A binder for this site on a Bacteroidota toxin of the RelE/ParE family (type II toxin-antitoxin system) has to match several kinds of chemistry at once. One helix presents a row of glutamates, another mixes charged and hydrophobic side chains, and beside them a strand runs into a lysine-rich loop. Covering such polar groups strips away their water, a cost that well-placed partners must repay.

The target sequence: MDEYRFRVDFLEEAKEFLSEQNEKTRKKILYNIWKARSINDKELFKKLQDEIWEFRTKYSGAYYRLFAFWNKEDNTDTVVIATHGLIKKTDKIPLSEIEHAEKLRKKYFNDKKKKK

The starting binder, a nanobody: QVQLVESGGGVVQPGRSLRLSCAASGFTISYYKMGWYRQAPGKQRELVASIRGVVSDINYADSVKGRFTISRDNSKNTMYLQMNSLKPEDTAVYYCAKIPKVVYDGSAKYWGQGTQVTVSS

Backbone model:
């Protein structure tokens, strides 16, 4: 139905993060992710460092981040994989969060190889 | 609904070992950052070791590196702390904790009741 730039899949850490948010916050985060599939807006989805990107939501005075990476397979089914989320209290995201996302990215691709 | 139960503390002589266990219920331990904290009398609670996510991203406080080993058994939803070469300065109440997904502020959201570890001659 909808024309979109990519599909989004969520790893378990991302699903658990979303499940911990109240209903209104979770809906806002998911709405912004859906919107980023239609609109190329850096306030919704932007590259953070190396292979790691972030989905961004500001809601009720809090700043939410879901880290993500691209799974591109010759542009036949472009998927963005959300790895985990956090609530940002400072201006900077700690390097350790980006490193954690990268470890999840490496595991994701390793698991896909073993699956086939 | 989140519940954390520590066990394995005790009184031991310096140089001995103890293994702490933290049984978790109400959530899947492998999807979160989990930690062992300790609090000595008159001091603030400090993070000793953490293990994070399905990739087992592990970190230790400098004071325990090489002596303590954090691990978990995901099939039992249980986290462990193997404490070797214990010293009197390791004397504290040890807590397991589920560490929140807020950009680091040093505090855990859920704690167990704690288990006393006393290292004395």
């Amino acid at each position: 139905m909808d024309e979109y730039r990519f599909r989004v899949d969520f790893l378990e850490e991302a699903k658990e993060f979303l499940s911990e948010q109240n209903e209104k916050t979770r809906k806002k985060i998911l709405y912004n992710i859906w919107k980023a599939r239609s609109i190329n807006d850096k306030e919704l989805f932007k590259k953070l460092q190396d292979e790691i990107w972030e989905f961004r939501t500001k809601y009720s005075g809090a700043y939410y981040r879901l880290f993500a990476f691209w799974n591109k397979e010759d542009n036949t089914d472009t998927v963005v994989i959300a790895t985990h989320g956090l609530i940002k209290k400072t201006d900077k995201i700690p390097l350790s969060e980006i490193e954690h996302a990268e470890k999840l990215r490496k595991k994701y691709f390793n698991d896909k190889k073993k699956k086939k | 609904q989140v519940q954390l139960v520590e066990s394995g503390g005790g009184v031991v002589q310096p140089g001995r070992s103890l293994r702490l266990s933290c049984a978790a219920s109400g959530f899947t331990i492998s999807y979160y950052k989990m930690g062992w904290y300790r609090q000595a009398p008159g001091k603030q609670r400090e993070l000793v070791a953490s293990i994070r996510g399905v990739v087992s991203d592990i970190n230790y406080a400098d004071s325990v590196k090489g002596r303590f080993t954090i691990s978990r058994d995901n099939s039992k939803n249980t986290m462990y702390l193997q404490m070797n070469s214990l010293k009197p300065e390791d004397t504290a109440v040890y807590y397991c904790a589920k560490i929140p997904k807020v950009v680091y502020d040093g505090s855990a959201k859920y704690w167990g009741q704690g288990t006393q570890v006393t290292v004395s001659s």

All structures here are computed, and each effect on binding reflects a prediction model's assessment of the interface, with nothing measured. Residues are numbered sequentially along each chain, not by an antibody scheme. Each mutant is built on the running best, initially the starting nanobody, and compared with it.

## Val102Tyr

Val102Tyr, in CDR3, is predicted to impair binding severely. The valine rests against the target's Ile87 and Lys89, whereas the tyrosine mutant cannot be placed reliably on the toxin. The rigid ring may be awkward to fit beside the strand.

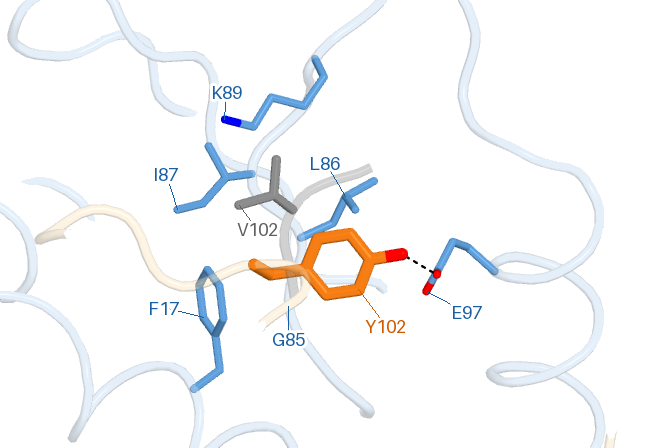
Val102Tyr, with the old side chain gray, the new one orange and target residues blue, including Leu86, Ile87 and Lys89. These views use one predicted model apiece and draw its polar contacts as dashes; only those that persist from model to model count as bonds in the text.

## Tyr32Leu

In CDR1, Tyr32Leu is predicted to impair binding. The tyrosine lies against the target's Glu16 and Glu20 and hydrogen-bonds to both. Leucine leaves the binding mode uncertain, plausibly because it offers these carboxylates no hydrogen-bond donor.

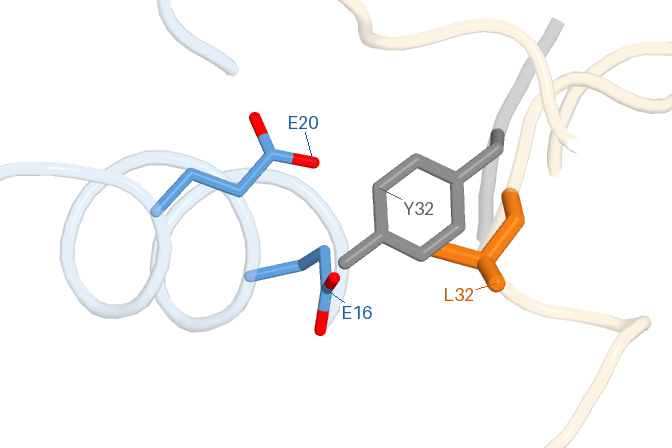
Tyr32Leu beside the target's Glu16 and Glu20.

## Asp57Gly

The CDR2 replacement Asp57Gly is predicted to impair binding greatly. Aspartate forms a salt bridge with the target's Lys103, and with glycine no dependable complex emerges. Losing the lysine's partner could be responsible, as could a looser backbone.

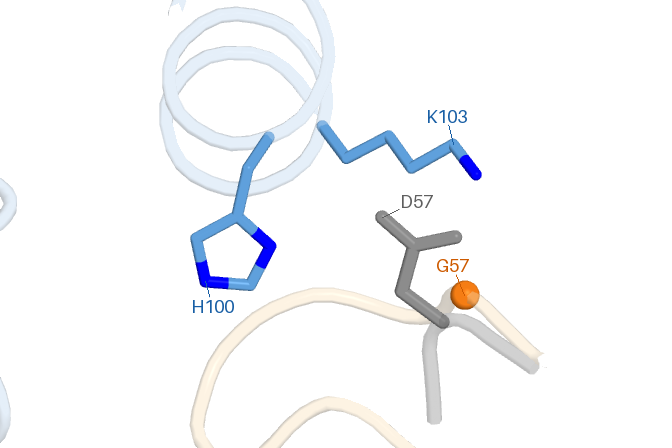
Asp57Gly, laid onto the earlier design's pose, with the target's His100 and Lys103.

## Tyr32Asn

Tyr32Asn is predicted to improve binding greatly, and this mutant becomes the running best. Asparagine keeps a hydrogen bond to the target's Glu16 while giving up the ring's packing and the bond to Glu20. A compact amide may suit this acidic helix because it donates a hydrogen bond without crowding the charges with hydrocarbon.

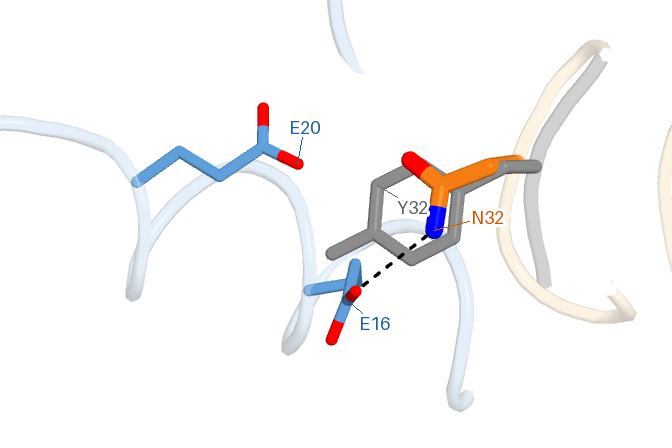
Tyr32Asn with the target's Glu16 and Glu20.

## Lys101Ala

Predicted binding is essentially unchanged by Lys101Ala in CDR3, so the lysine stays. Alanine loses the salt bridge to the target's Glu20 but retains contact with Phe17 and the backbone hydrogen bond to Ile87. That bridge seems dispensable here, perhaps because the binder's Lys98 also pairs with Glu20.

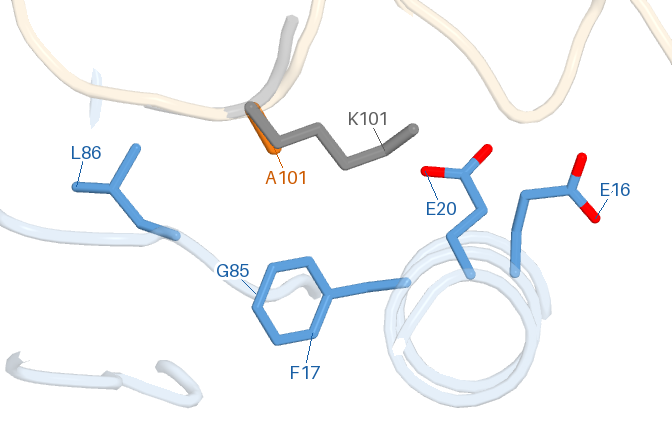
Lys101Ala near the target's Phe17, Glu20 and Leu86.

## Tyr31Arg

Tyr31Arg, in CDR1, is predicted to impair binding. Tyrosine lies against the target's Glu12 and Glu16; arginine still touches Glu16 and forms a salt bridge with Glu12. Elsewhere, the binder's Val54 loses its backbone hydrogen bond to the target's Glu13. The new charge pair may not make up for that bond and the ring's broad surface.

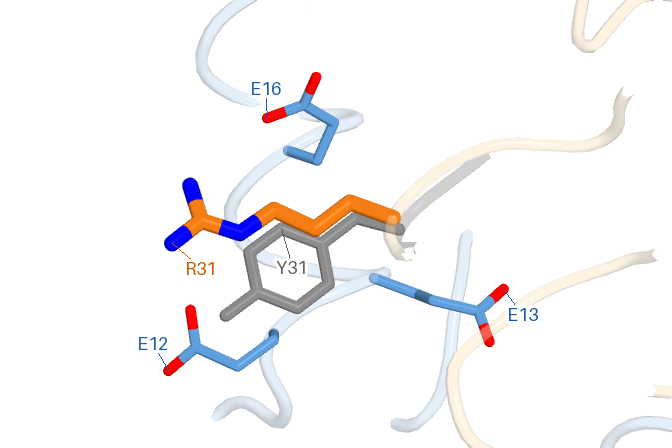
Tyr31Arg alongside the target's Glu12, Glu13 and Glu16.

## Ser30Glu + Asp57Thr

Together, Ser30Glu + Asp57Thr are predicted to improve binding, and both are carried forward. In CDR1, Glu30 only grazes the target's Glu13, where serine had no steady contact. Thr57 hydrogen-bonds to the target's Lys103, replacing aspartate's salt bridge and packing there and its hydrogen bond to His100.

The binder also gains contacts along the acidic helix: its Thr28 backbone bonds to Glu16, and its Tyr31 and Val54 meet Glu13. Closer seating could explain the gain, but neither replacement can be credited alone.

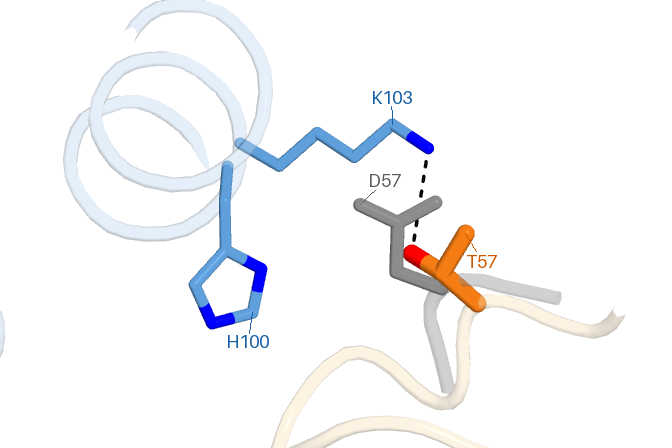
Asp57Thr with the target's His100 and Lys103.

## Val102Met

Val102Met makes no appreciable difference to predicted binding and is not kept. Methionine maintains contact with the target's Ile87 but lets go of Lys89, which suggests that touching this lysine contributes little.

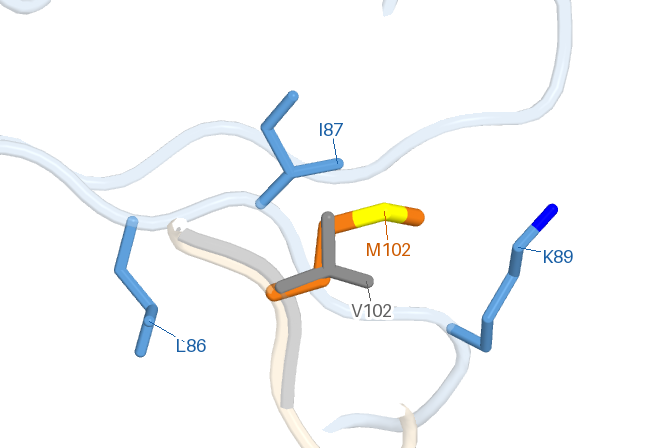
Val102Met beside the target's Leu86, Ile87 and Lys89.

## Val103Thr

The CDR3 replacement Val103Thr is predicted to improve binding and joins the running best. Threonine preserves valine's packing against the target's Leu86, Lys88 and Pro94, along with the backbone hydrogen bond to Ile87. It adds contact with Thr90 and hydrogen bonds to that side chain and to the backbone of Lys89 and Thr90. Threonine is nearly valine's shape, so the likely benefit is a hydroxyl that satisfies the target's loop without disturbing the fit.

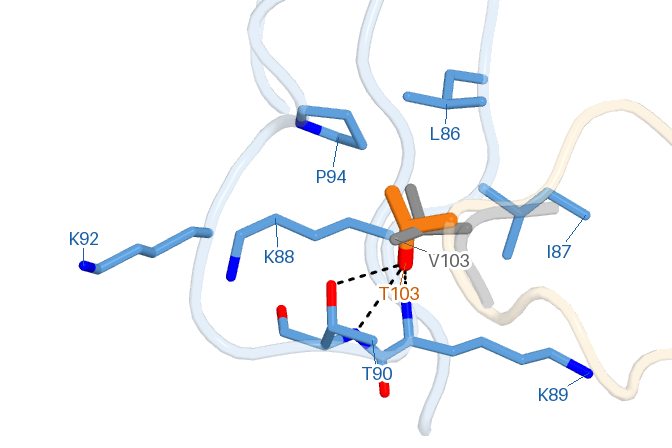
Val103Thr among the target's Leu86, Ile87, Lys88, Lys89, Thr90 and Pro94.

## Thr57Tyr

Thr57Tyr is predicted to impair binding sharply. Tyrosine reaches the target's Glu99 with a hydrogen bond, but merely leans on Lys103 where threonine bonded to it. The backbone bond from the binder's Thr28 to the target's Glu16 also disappears, hinting that the bulky ring shifts the nanobody.

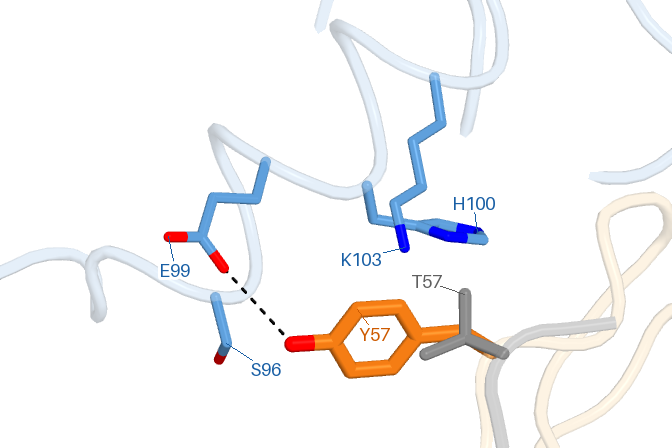
Thr57Tyr near the target's Glu99, His100 and Lys103.

## Phe27Lys

In CDR1, Phe27Lys is predicted to impair binding severely. Phenylalanine scarcely reaches the target's Glu16, while lysine forms a salt bridge with it and the binder's Asn32 settles against it. However, the binder's Thr28 loses its bond to Glu16, and its Tyr31 loses contact with Glu13. Phenylalanine here commonly tucks into the nanobody to support CDR1, so the bridge may come at the expense of loop shape.

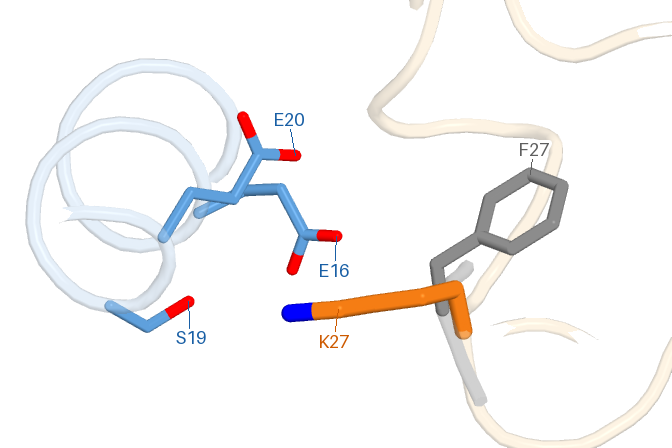
Phe27Lys with the target's Glu16, Ser19 and Glu20.

## Asn32His + Arg52Ser

The double mutant Asn32His + Arg52Ser is predicted to impair binding greatly. Beforehand, Asn32 hydrogen-bonds to the target's Glu16, while Arg52 in CDR2 pairs with Glu97 and lies against His100. The mutant has no trustworthy placement, and the damage cannot be apportioned between the replacements.

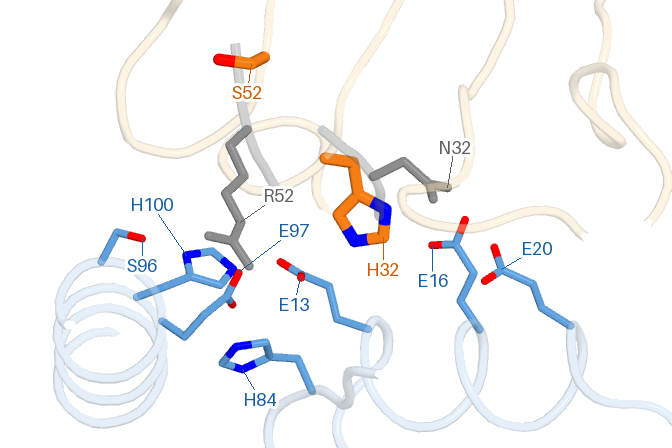
Asn32His + Arg52Ser with target residues including Glu16, Glu97 and His100.

## Arg52His

Arg52His is predicted to impair binding by a wide margin. Histidine still touches the target's His100, but the salt bridge to Glu97 is gone. New contacts from the binder's Lys101 to Leu86 and its Tyr104 to Lys89 do not compensate. Shorter and mostly neutral, histidine probably lacks the reach and charge that Glu97 calls for.

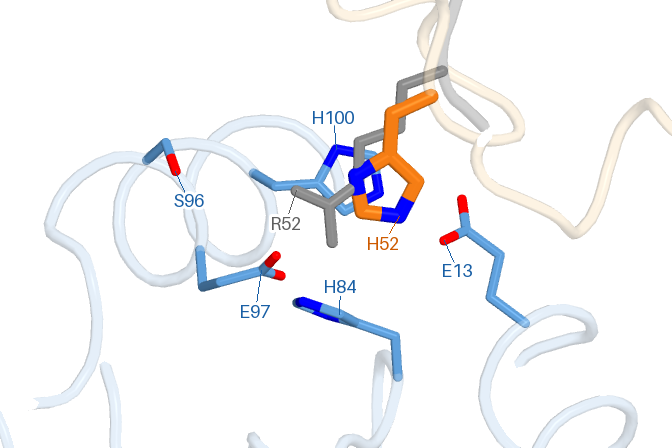
Arg52His near the target's His84, Glu97 and His100.

## Thr57Ile + Val102Asp

Combining Thr57Ile + Val102Asp is predicted to impair binding. Isoleucine trades the hydrogen bond to the target's Lys103 for packing against His100 and Lys103. Aspartate keeps the contact with the target's Ile87, valine's only partner in the running best, and adds a salt bridge to Lys89. Either the lost hydrogen bond or a charge beside hydrophobic Ile87 could be at fault.

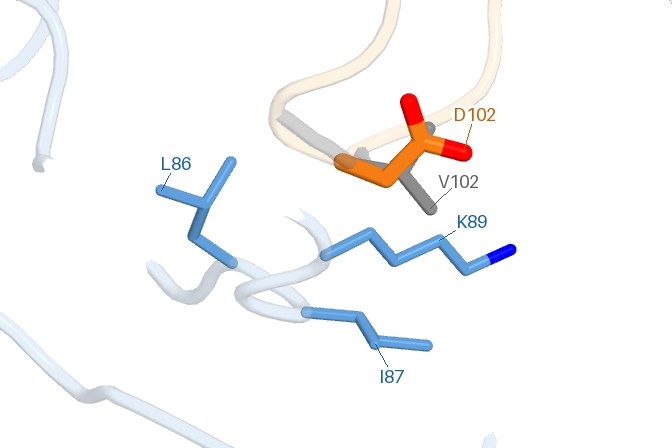
Val102Asp beside the target's Leu86, Ile87 and Lys89.

## Thr28Ile

With Thr28Ile in CDR1, predicted binding holds about level, and threonine remains. Both residues hydrogen-bond to the target's Glu16 through their backbone, which would explain why this swap matters little.

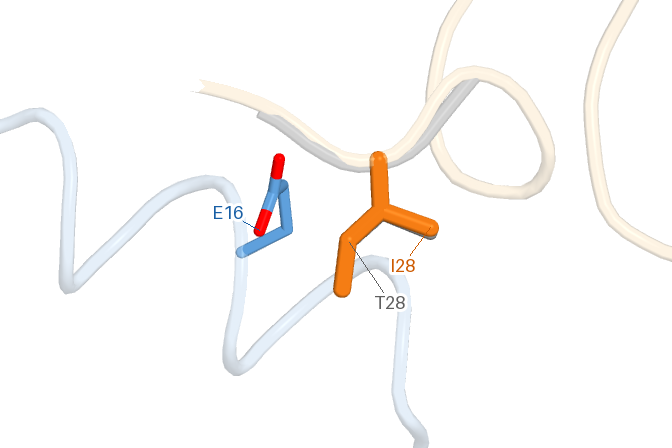
Thr28Ile and the target's Glu16.

## Val102Tyr + Tyr104Val

The CDR3 pair Val102Tyr + Tyr104Val is predicted to impair binding. Tyr102 touches the target's Lys89 as well as Ile87, and Val104 sits against Lys89 and Thr90, which the old tyrosine only brushed. Between them, the binder's Thr103 loses its packing against Thr90. The pair may unsettle that fit, though their separate shares are unknown.

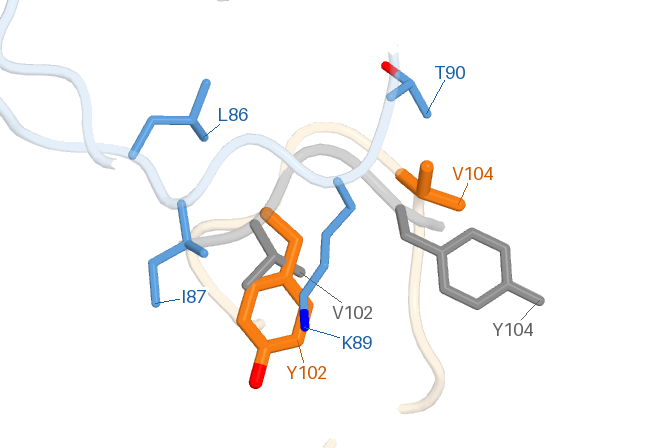
Val102Tyr + Tyr104Val along the target's Leu86, Ile87, Lys89 and Thr90.

## Lys101Gln

Lys101Gln is predicted to impair binding. Glutamine keeps the contact with the target's Phe17 and the backbone bond to Ile87, loses the Glu20 salt bridge, and gains contact with Leu86 and a hydrogen bond to the Gly85 backbone. Alanine lost the same bridge without penalty in an earlier design, so the contacts do not readily explain this result.

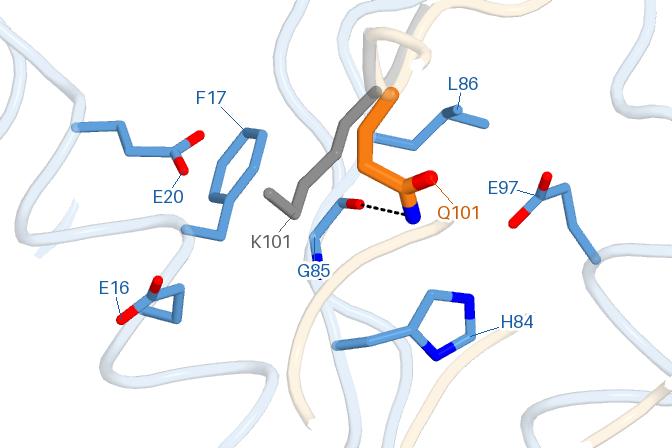
Lys101Gln among the target's Phe17, Glu20, Gly85 and Leu86.

## Arg52Phe

Arg52Phe is predicted to impair binding. The ring keeps arginine's contact with the target's His100, and the binder's Val54 gains one with Leu104, but the bridge to Glu97 is lost. As with histidine, packing seems a poor substitute for the charge pair.

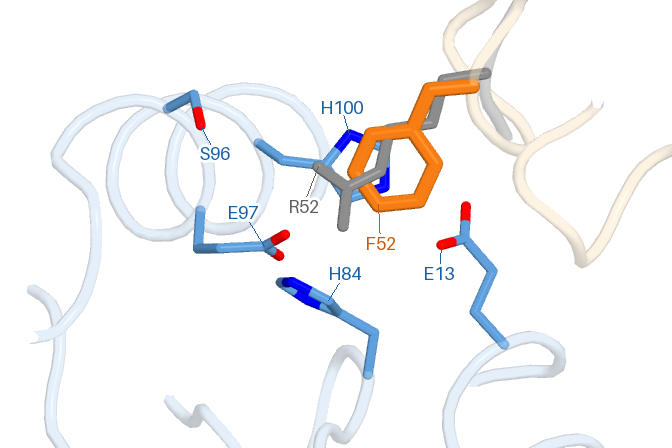
Arg52Phe near the target's His84, Glu97 and His100.

## What this target wants

The best design overall carries Ser30Glu + Tyr32Asn + Asp57Thr + Val103Thr. Its interface is modelled with confidence, and the combination is predicted to improve binding greatly over the start.

Its sequence: QVQLVESGGGVVQPGRSLRLSCAASGFTIEYNKMGWYRQAPGKQRELVASIRGVVSTINYADSVKGRFTISRDNSKNTMYLQMNSLKPEDTAVYYCAKIPKVTYDGSAKYWGQGTQVTVSS

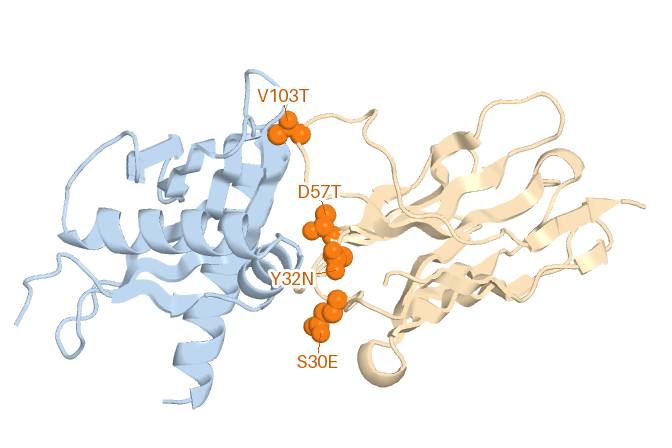
The whole final complex, with the target pale blue, the binder pale orange and side chains that differ from the start as orange spheres.

Along the acidic helix, the predictions favor tyrosine at binder position 31, lying across the glutamates, and a compact hydrogen-bond donor, asparagine, at 32. Against the other helix they favor arginine at 52 to pair with the target's Glu97, and a small polar residue at 57 to bond with Lys103. The binder's Val54 and Val55 provide packing nearby, though neither was varied.

At the strand, the favored CDR3 pairs its backbone with the target's Ile87 through positions 101 and 103. Lysine or alanine serves at 101 and valine or methionine at 102, while threonine at 103 adds hydrogen bonds to the adjoining loop.

The predictions argue against leucine at 32, glycine or tyrosine at 57, glutamine at 101, tyrosine at 102, and giving up Arg52. They also discourage trading the aromatic residues at 27 and 31 for positive charges, even though both trades create salt bridges. On this charged surface, they lean toward small polar side chains that form hydrogen bonds while preserving the surrounding fit.